Client: Which surface of the target does the binder cover?

Consultant: The target is a GntR family transcriptional regulator from Streptomyces uncialis. The starting antibody Fv lies across two helical stretches, an adjoining loop and the acidic C-terminal tail. Structures and binding effects here are computed, presumably reasonable guesses rather than measurements.

Client: The target sequence is: MRPKWQQIADEITRRIERGEYPERFQLSEVRLASEFGVNRDTVRKATKALRDSGLITNVPNMGTFVRPSADDRQADE

The starting Fv is: VH: EVQLLESGGGLVQPGGSLRLSCAASGFTFSDYLMAWVRQAPGKGLEWVSLLIPEGGSTYYADSVKGRFTISRDNSKNTLFLQMNRLRVEDTAVYFCVRSLNPYRRLFKLWGRGTLVTVSS VL: DIQMTQSPSTLSASVGDRVTMTCRASQTYILLLAWYQQKPGKAPKLLIYQASKLASGIPSRFSGSGSGTEFTLTISSLQPDDVATYYCQQSKYSVTFGLGTKVEIK

Modelled complex:
């Protein structure tokens, strides 16, 4: 059983894997809320989970973006 | 050099409590995702808990939710795991781990582990 | 939670052999798959991240591949130093490790 926010997070993950959302693609929480027929708080739960897992990132005053894979090597190096 | 050193393990009776500590050095502690991973004797790895640096969110394995609390003190570069209502199945070596980078749950830096034994 | 199924549980091979082990996820879209090596009495060591990227300091005989639900760790030429248990890991919402593949020399 998966809560609605998790279903949304799974769909965003699928889009990233398929290349529909390429690296640095900007997510729109407003558009996602409309697309999934949910309030923005439900989308924010999904994007928070994806941010906490490192798949997306917030850039202050710029928005929410798919995290580039180059970031993974930066701290290791 | 970068190090993690766990302490606080030991023998405890079922229903008891223990607090594990992990002293970190050699990196900007507050920037990194930190976690606890355990390994029961002769068994595989089991993730226990993690703490996200951005926003401070905590996550727990279902097996420990409501009993264990992860926390950190950035002024002392120390990660903690408070373990309450311990069970025999919590017996394991507990590893303190740090992420590969600030962003991902990819565990690059591991401590040596501290043994927790829960037994009557 | 996402379950990770590793196979085989134990693998015996000769020095110099190409060895391959697999990890299968119970859900699709695993983007952050990692592999770890653990020798007895030691902490695990990160080998591969993002399914196929080699971690710093890891010999080039190790490689990873796969996507979706099925992932493979390959050792191109098994060495004595590679005797260990290997774990895969996913980190989508929670963190889940596979049960491990123990690699032995014949």
């Amino acid at each position: 059983m998966r809560p609605k926010w998790q279903q949304i997070a799974d769909e965003i993950t699928r889009r990233i894997e398929r290349g529909e959302y390429p690296e640095r693609f900007q997510l729109s929480e407003v558009r996602l809320a409309s697309e999934f027929g949910v309030n923005r708080d439900t989308v924010r739960k999904a994007t928070k989970a994806l941010r906490d897992s490192g798949l997306i990132t917030n850039v202050p005053n710029m928005g929410t973006f798919v995290r580039p894979s180059a970031d993974d090597r930066q701290a290791d190096e | 050099e970068v190090q993690l050193l766990e302490s606080g393990g030991g023998l405890v009776q079922p229903g008891g409590s223990l607090r594990l500590s992990c002293a970190a050095s050699g990196f900007t502690f507050s920037d990194y995702l930190m976690a606890w991973v355990r390994q029961a004797p002769g068994k595989g790895l089991e993730w226990v808990s993690l703490l996200i640096p951005e926003g401070g969110s905590t996550y727990y394995a279902d097996s420990v939710k409501g009993r264990f609390t992860i926390s950190r003190d950035n002024s002392k570069n120390t990660l903690f795991l408070q373990m309450n209502r311990l069970r025999v199945e919590d017996t394991a070596v507990y590893f303190c781990v740090r992420s590969l980078n600030p962003y991902r749950r990819l565990f690059k830096l591991w401590g040596r582990g501290t043994l927790v034994t829960v037994s009557s | 939670d996402i379950q990770m199924t590793q196979s085989p549980s134990t693998l015996s091979a000769s020095v110099g052999d190409r060895v391959t082990m697999t990890c299968r996820a119970s859900q699709t879209y695993i983007l952050l798959l990692a592999w770890y090596q653990q020798k007895p009495g030691k902490a695990p060591k990160l080998l591969i991240y993002q399914a196929s990227k080699l971690a710093s300091g890891i010999p080039s005989r190790f490689s990873g591949s796969g996507s979706g639900t099925e992932f493979t760790l390959t050792i191109s030429s098994l060495q004595p130093d590679d005797v260990a248990t290997y774990y895969c890991q996913q980190s989508k919402y929670s963190v889940t490790f596979g049960l491990g593949t123990k690699v032995e020399i014949k």

Consultant: Numbering is sequential along each chain. Binder residues are labelled heavy or light, and all others are the target's. The light chain covers the helix spanning W5 to E17, while both chains meet the region around S53 and the tail.

Client: Design 1 is heavy R104F. This CDR-H3 arginine hydrogen-bonds to the G54 backbone and pairs with D72, but sits near the like-charged R67. Is its predicted binding good enough to make it worth synthesizing?

Consultant: No, it is predicted to bind far worse, and no reliable pose emerges. Phenylalanine cannot make either polar link, and in this setting apparently nothing compensates.

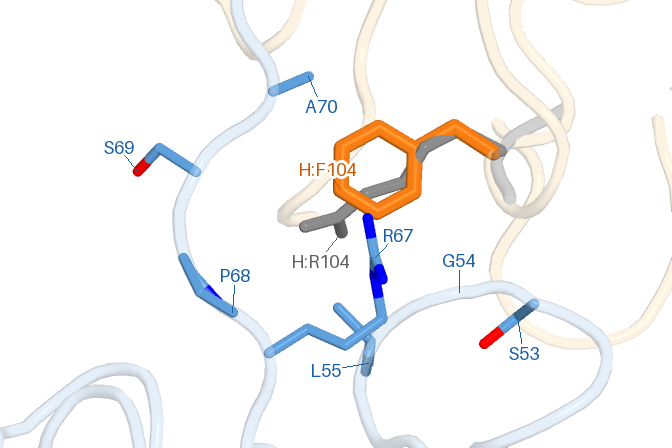
Heavy R104F near G54 and R67, with the old side chain gray, the new one orange and target residues blue. In every panel, a dashed line is a polar contact in that particular model; some don't hold up in repeat predictions, and the text doesn't count them.

Client: Design 2 combines heavy S57H and L100W with light Y49Q and L54F. Heavy S57 hydrogen-bonds to K48, heavy L100 touches D76, light Y49 touches D72, and light L54 has no steady partner. Would binding suffer?

Consultant: Yes, it is predicted to suffer badly. The complex is too uncertain to trace the loss to any one mutation.

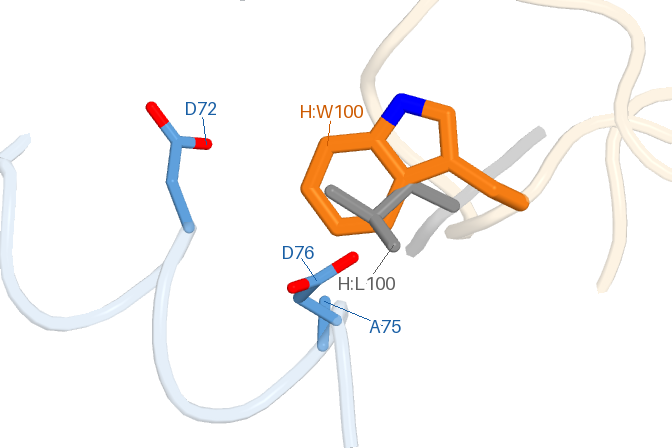
Heavy L100W with D72, A75 and D76.

Client: Design 3 joins heavy R104F to light Y29F, I30F and K92L. Besides the arginine's contacts, light Y29 rests on T13 and R14, light K92 pairs with D10, and light I30 has no steady contact. Is this expected to strengthen binding?

Consultant: Yes, predicted binding strengthens, and all four mutations enter the running best. Heavy F104 packs against G54, R67 and A70. Light F29 spreads over D10, T13, R14 and E17, light F30 meets E17 by packing and a backbone hydrogen bond, and light L92 only grazes the target. Heavy K108 now pairs with D72, and light Q27 hydrogen-bonds to D10. These replacement partners and broader helix coverage may explain why heavy R104F is now tolerated, though no single mutation can be credited.

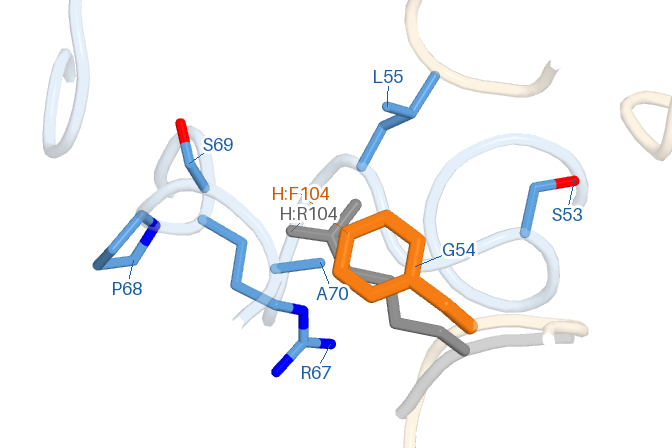
Heavy R104F with G54, R67 and A70.

Client: Design 4 has heavy R105H and light Y49F, S91T and Y93F. Heavy R105 and light S91 brush S53, and light Y49 contacts A70 and D72. Light Y93 packs against W5, Q6, A9 and A49, hydrogen-bonding to D10 and the Q6 backbone. Does recognition improve?

Consultant: No, modelled recognition worsens sharply, with no dependable pose. Removing the hydroxyl from light Y93 is a plausible cause, but it is not isolated.

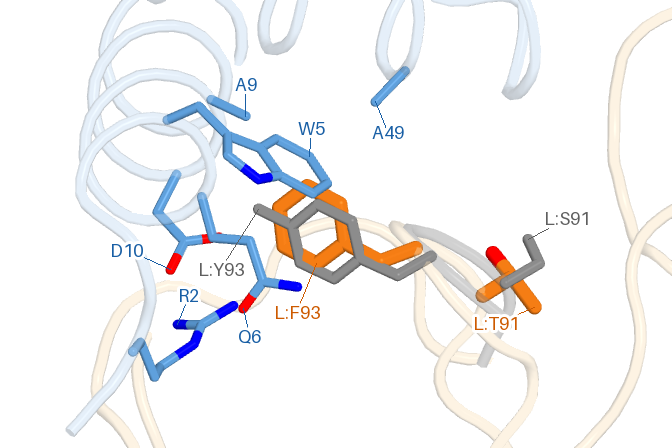
Light Y93F and S91T with W5, Q6, D10 and A49.

Client: Design 5 pairs heavy Y32Q, at a residue skimming A75, with light Y93S, at that well-connected CDR-L3 tyrosine. Is it worth making?

Consultant: No, much weaker binding is expected. The binder's placement is unresolved. Serine keeps a hydroxyl but probably cannot span the surface the ring covers.

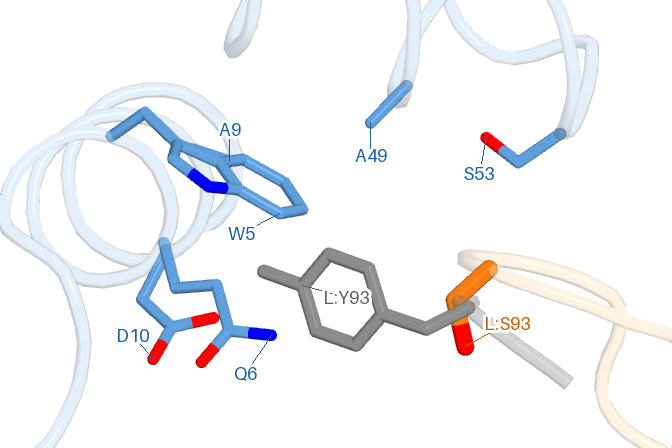
Light Y93S with W5, Q6, A9 and D10.

Client: Design 6 has heavy P102W and F104Y with light F29W and K53A. Heavy P102 has no steady contact, the two phenylalanines cover G54 and the first helix respectively, and light K53 hydrogen-bonds to the A70 backbone. Would binding suffer?

Consultant: Yes, severely, according to the prediction, which finds no convincing pose. Larger rings may crowd the interface, or losing proline may loosen CDR-H3.

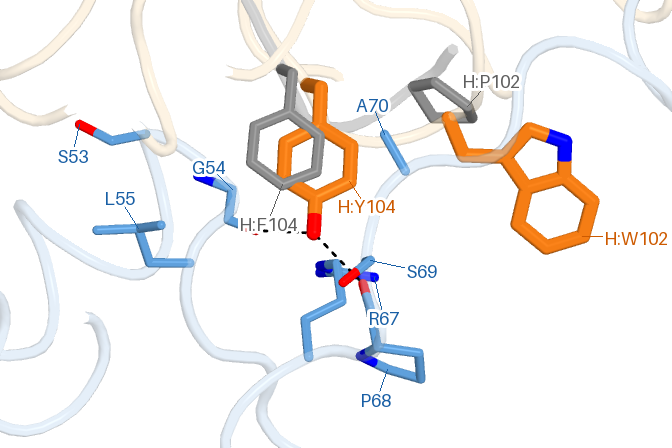
Heavy F104Y and P102W with G54, L55 and R67.

Client: Design 7 is heavy Y32S with light F29P. The tyrosine hardly reaches A75, while the phenylalanine lies along D10, T13, R14 and E17. Is predicted binding stronger?

Consultant: No, computed binding is far weaker, without a settled arrangement. Proline removes the flat ring and restricts the backbone, which could distort CDR-L1.

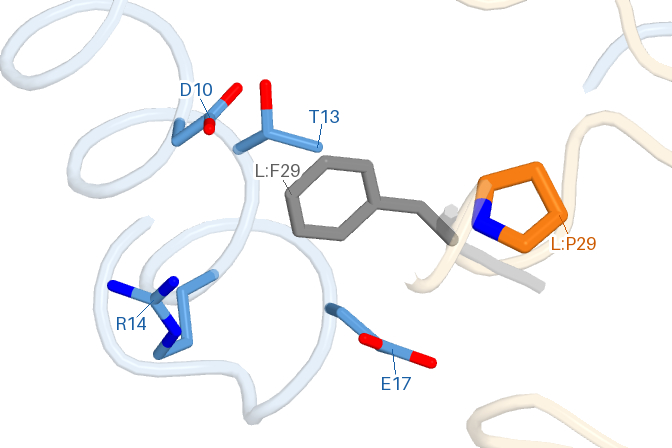
Light F29P with D10, T13, R14 and E17.

Client: Design 8 combines heavy Y32L, N101R and F104L with light L32H. Heavy Y32 and N101 brush the tail, heavy F104 covers G54, R67 and A70, and light L32 touches L55. Is recognition better?

Consultant: No, it is predicted to be much worse, and the pose is unreliable. A smaller side chain at G54 and a polar one at L55 may both undermine nonpolar packing.

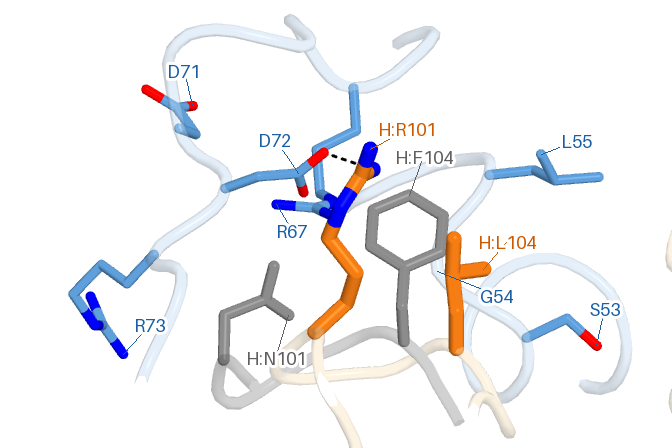
Heavy F104L and N101R with G54, L55, R67 and D71.

Client: Design 9 is heavy I52N with heavy N101D. The CDR-H2 isoleucine rests on D52, and the CDR-H3 asparagine grazes A70 and D71. Is it worth synthesizing?

Consultant: Yes, likely so. Predicted binding improves, and both mutations join the running best. Heavy N52 has no steady contact and heavy D101 only brushes A70, so their own contacts explain little. Elsewhere, heavy F104 gains L55, heavy K108 packs on D72, and light L32 reaches S53, suggesting that the loops sit more snugly.

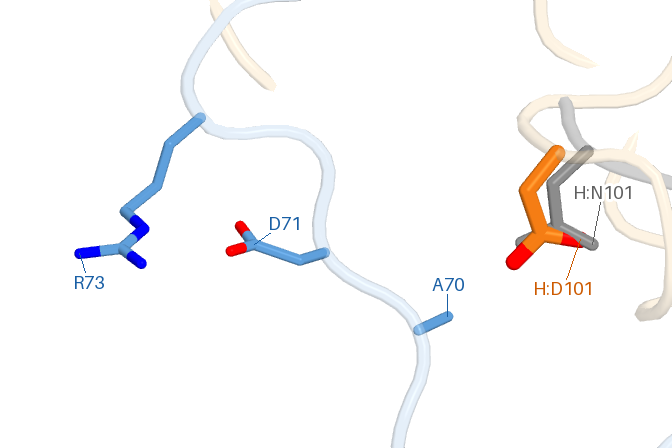
Heavy N101D with A70, D71 and R73.

Client: Design 10 has heavy Y103Q and light L32A. The tyrosine lies against R67, and the leucine against S53 and L55. Would binding suffer?

Consultant: Yes, a large loss is expected, with no trustworthy pose. Aromatic rings pack well against arginine, and leucine suits the greasy L55, so either substitution could remove useful support.

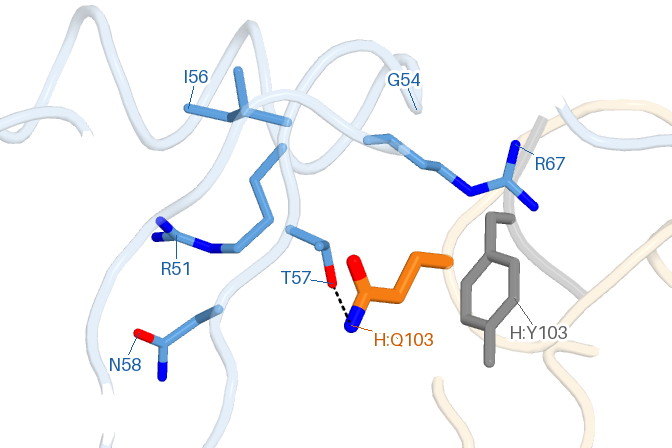
Heavy Y103Q with R51, G54 and R67.

Client: Design 11 is light Y49W alone. This framework tyrosine packs along A70, D71 and D72 and hydrogen-bonds to the D72 backbone. Is the mutation predicted to strengthen binding?

Consultant: No, modelled binding gets far weaker. Tryptophan still touches A70 and D72, but light Q50 and K53 lose their hydrogen bonds to the A70 backbone, and heavy K108 stops packing on D72. The bulkier ring probably nudges the tail out of place.

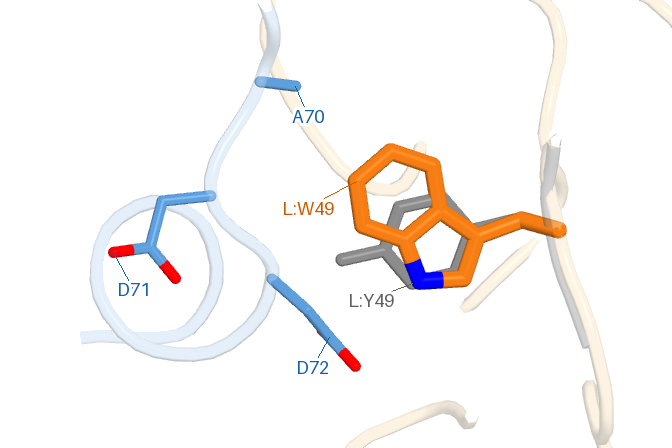
Light Y49W with A70, D71 and D72.

Client: Design 12 pairs heavy F104I with light Y93H. The phenylalanine covers G54, L55 and A70, and the tyrosine bridges both helices. Does recognition improve?

Consultant: No, predicted recognition falls steeply. Heavy I104 keeps only G54, and light H93 only Q6. Light L32 loses S53, and light Q50 its bond to A70. Heavy D101 gains a salt bridge with R67, apparently too little to offset the shrunken packing.

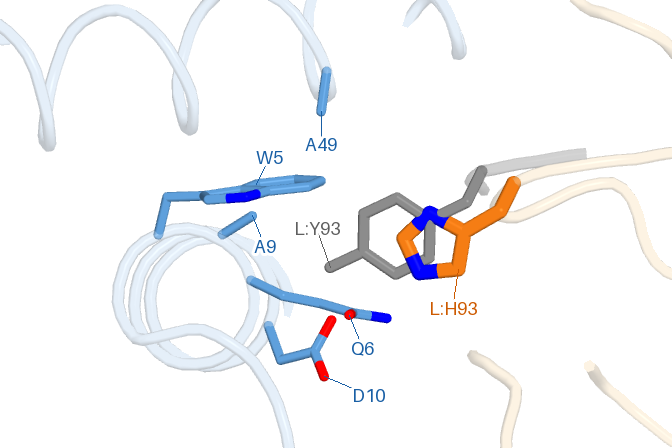
Light Y93H with W5, Q6, A9 and D10.

Client: Design 13 has heavy Y103F, R105M and L106Y with light Y93N. Heavy Y103 touches R67, heavy R105 hydrogen-bonds to the D52 backbone, heavy L106 skims A70, and light Y93 holds the helices. Is it worth making?

Consultant: No, it is expected to bind much worse, and its placement is uncertain. Methionine cannot donate arginine's hydrogen bond and asparagine lacks tyrosine's ring, so either could contribute.

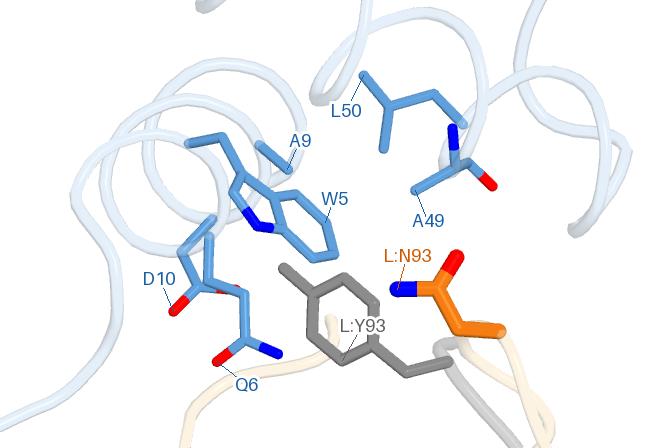
Light Y93N, laid onto the earlier design's pose, with W5, Q6, D10 and A49.

Client: Design 14 is light Y49F alone, at the tyrosine that lines A70 to D72 and bonds to the D72 backbone. Would binding suffer?

Consultant: No, it is predicted to improve, making this the running best. Phenylalanine keeps A70 and D72 without the hydrogen bond. Heavy D101 now bonds to the D71 backbone, light Q50 to the P68 backbone, and heavy F104 reaches S69, although heavy K108 and light K53 and S56 lose some tail contacts. The slimmer ring may let the tail settle better. This also suggests that design 4's loss involves its other mutations.

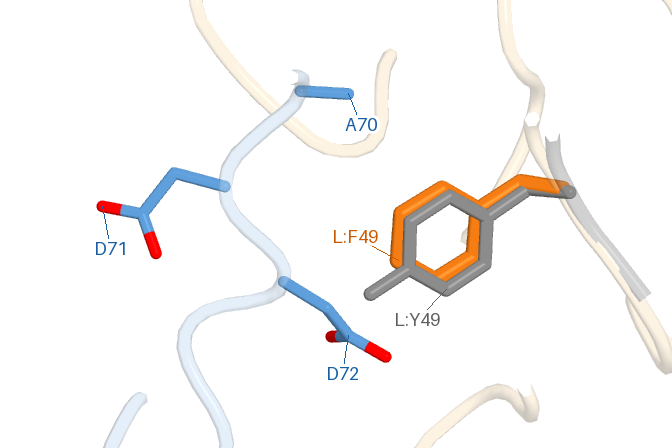
Light Y49F with A70, D71 and D72.

Client: Design 15 combines heavy F104R with light L32F, F49Y and A55L. Heavy F104 covers G54, L55, S69 and A70, light L32 touches S53 and L55, light F49 touches A70 and D72, and light A55 grazes D72. Does modelled binding strengthen?

Consultant: No, computed binding weakens greatly. Heavy R104 bonds to the G54 and P68 backbones but gives up L55 and S69. Light F32 keeps the same partners, light Y49 bonds to the A70 backbone, and light L55 packs on D72. Meanwhile heavy D101 and light Q50 lose their recently gained bonds, and heavy R105 stops packing on D52. The added hydrogen bonds seem not to repay the disturbed fit.

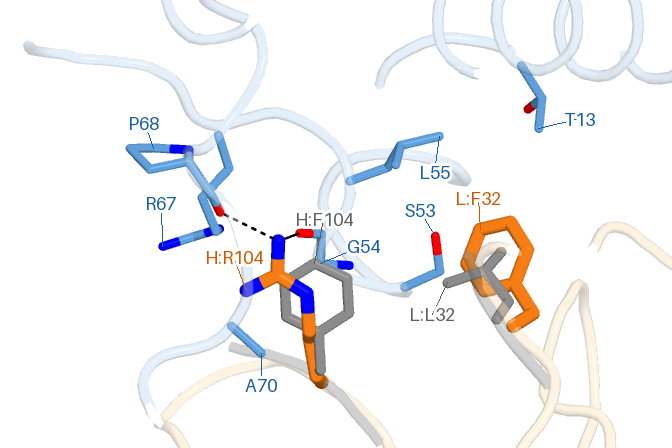
Heavy F104R and light L32F with S53, G54, L55 and P68.

Client: Design 16 has heavy F104L and L106R with light L31M and K53H. Heavy F104 covers the G54 patch, light L31 contacts E17, L55 and P68, and heavy L106 and light K53 brush A70. Is recognition better?

Consultant: No, it is expected to be far worse, with no clear pose. Losing the heavy F104 ring is again a suspect, though not separable from the rest.

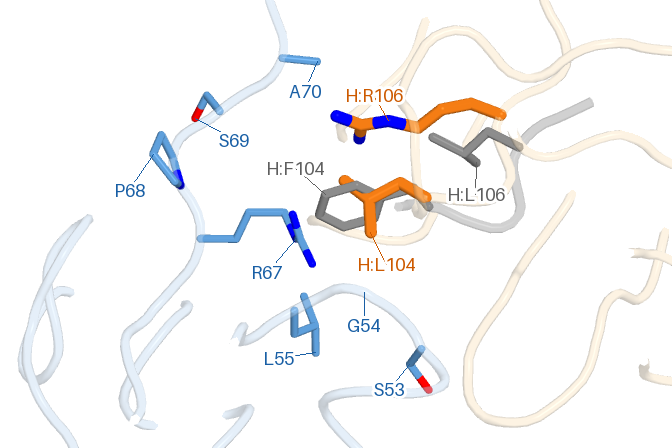
Heavy F104L and L106R with G54, L55, S69 and A70.

Client: Design 17 pairs heavy L100P with light Y93S. The leucine rests on D71 and D72, and the tyrosine still contacts W5, Q6, A9, D10 and A49. Is it worth synthesizing?

Consultant: No, predicted binding is much weaker and the pose is doubtful. Serine presumably leaves the helices uncovered, while proline may reshape CDR-H3.

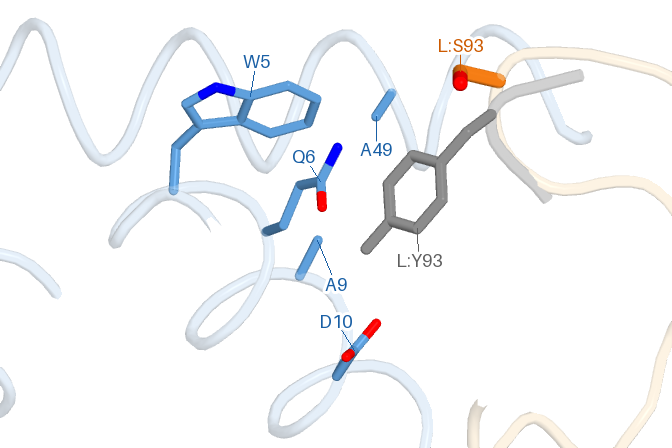
Light Y93S, laid onto the earlier design's pose, with W5, Q6, A9 and D10.

Client: Which design is best overall?

Consultant: Design 14, carrying heavy I52N, N101D and R104F and light Y29F, I30F, Y49F and K92L. It is predicted to bind far better than the start, with moderate confidence in the interface. Its sequence is: VH: EVQLLESGGGLVQPGGSLRLSCAASGFTFSDYLMAWVRQAPGKGLEWVSLLNPEGGSTYYADSVKGRFTISRDNSKNTLFLQMNRLRVEDTAVYFCVRSLDPYFRLFKLWGRGTLVTVSS VL: DIQMTQSPSTLSASVGDRVTMTCRASQTFFLLLAWYQQKPGKAPKLLIFQASKLASGIPSRFSGSGSGTEFTLTISSLQPDDVATYYCQQSLYSVTFGLGTKVEIK

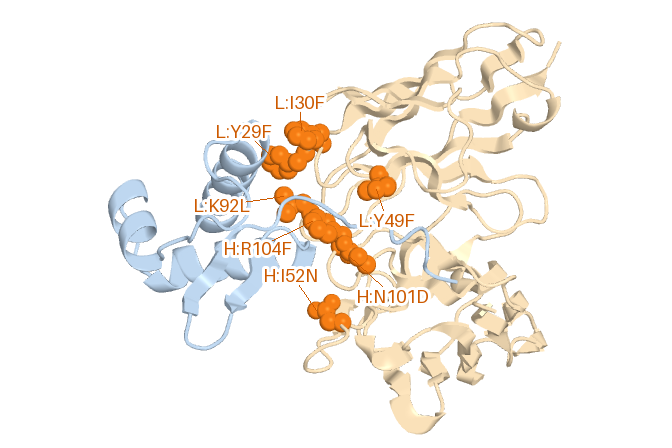
The whole final complex, with the target pale blue, the binder pale orange and side chains differing from the start as orange spheres.

Client: What does this target want from a binder?

Consultant: The predictions favor aromatic packing edged with hydrogen bonds. On the helices, they favor phenylalanines at light 29 and 30 and tyrosine at light 93, which supplies both a ring and polar links. Every design replacing that tyrosine fares far worse, though always alongside other mutations.

Around G54 and L55, they favor leucines at light 31 and 32 and phenylalanine at heavy 104, the last only in company with the light-chain changes. Heavy Y103 covers R67, while heavy Y59 and R105 hydrogen-bond to D52.

The tail, despite its acidity, is held largely by packing and by backbone bonds from heavy D101 and light Q50. Light 49 gives the clearest evidence, favoring phenylalanine over tyrosine and strongly disfavoring tryptophan. The predictions argue against extra bulk there, against shrinking the main aromatic contacts, and, more tentatively, against introducing proline into contacting loops.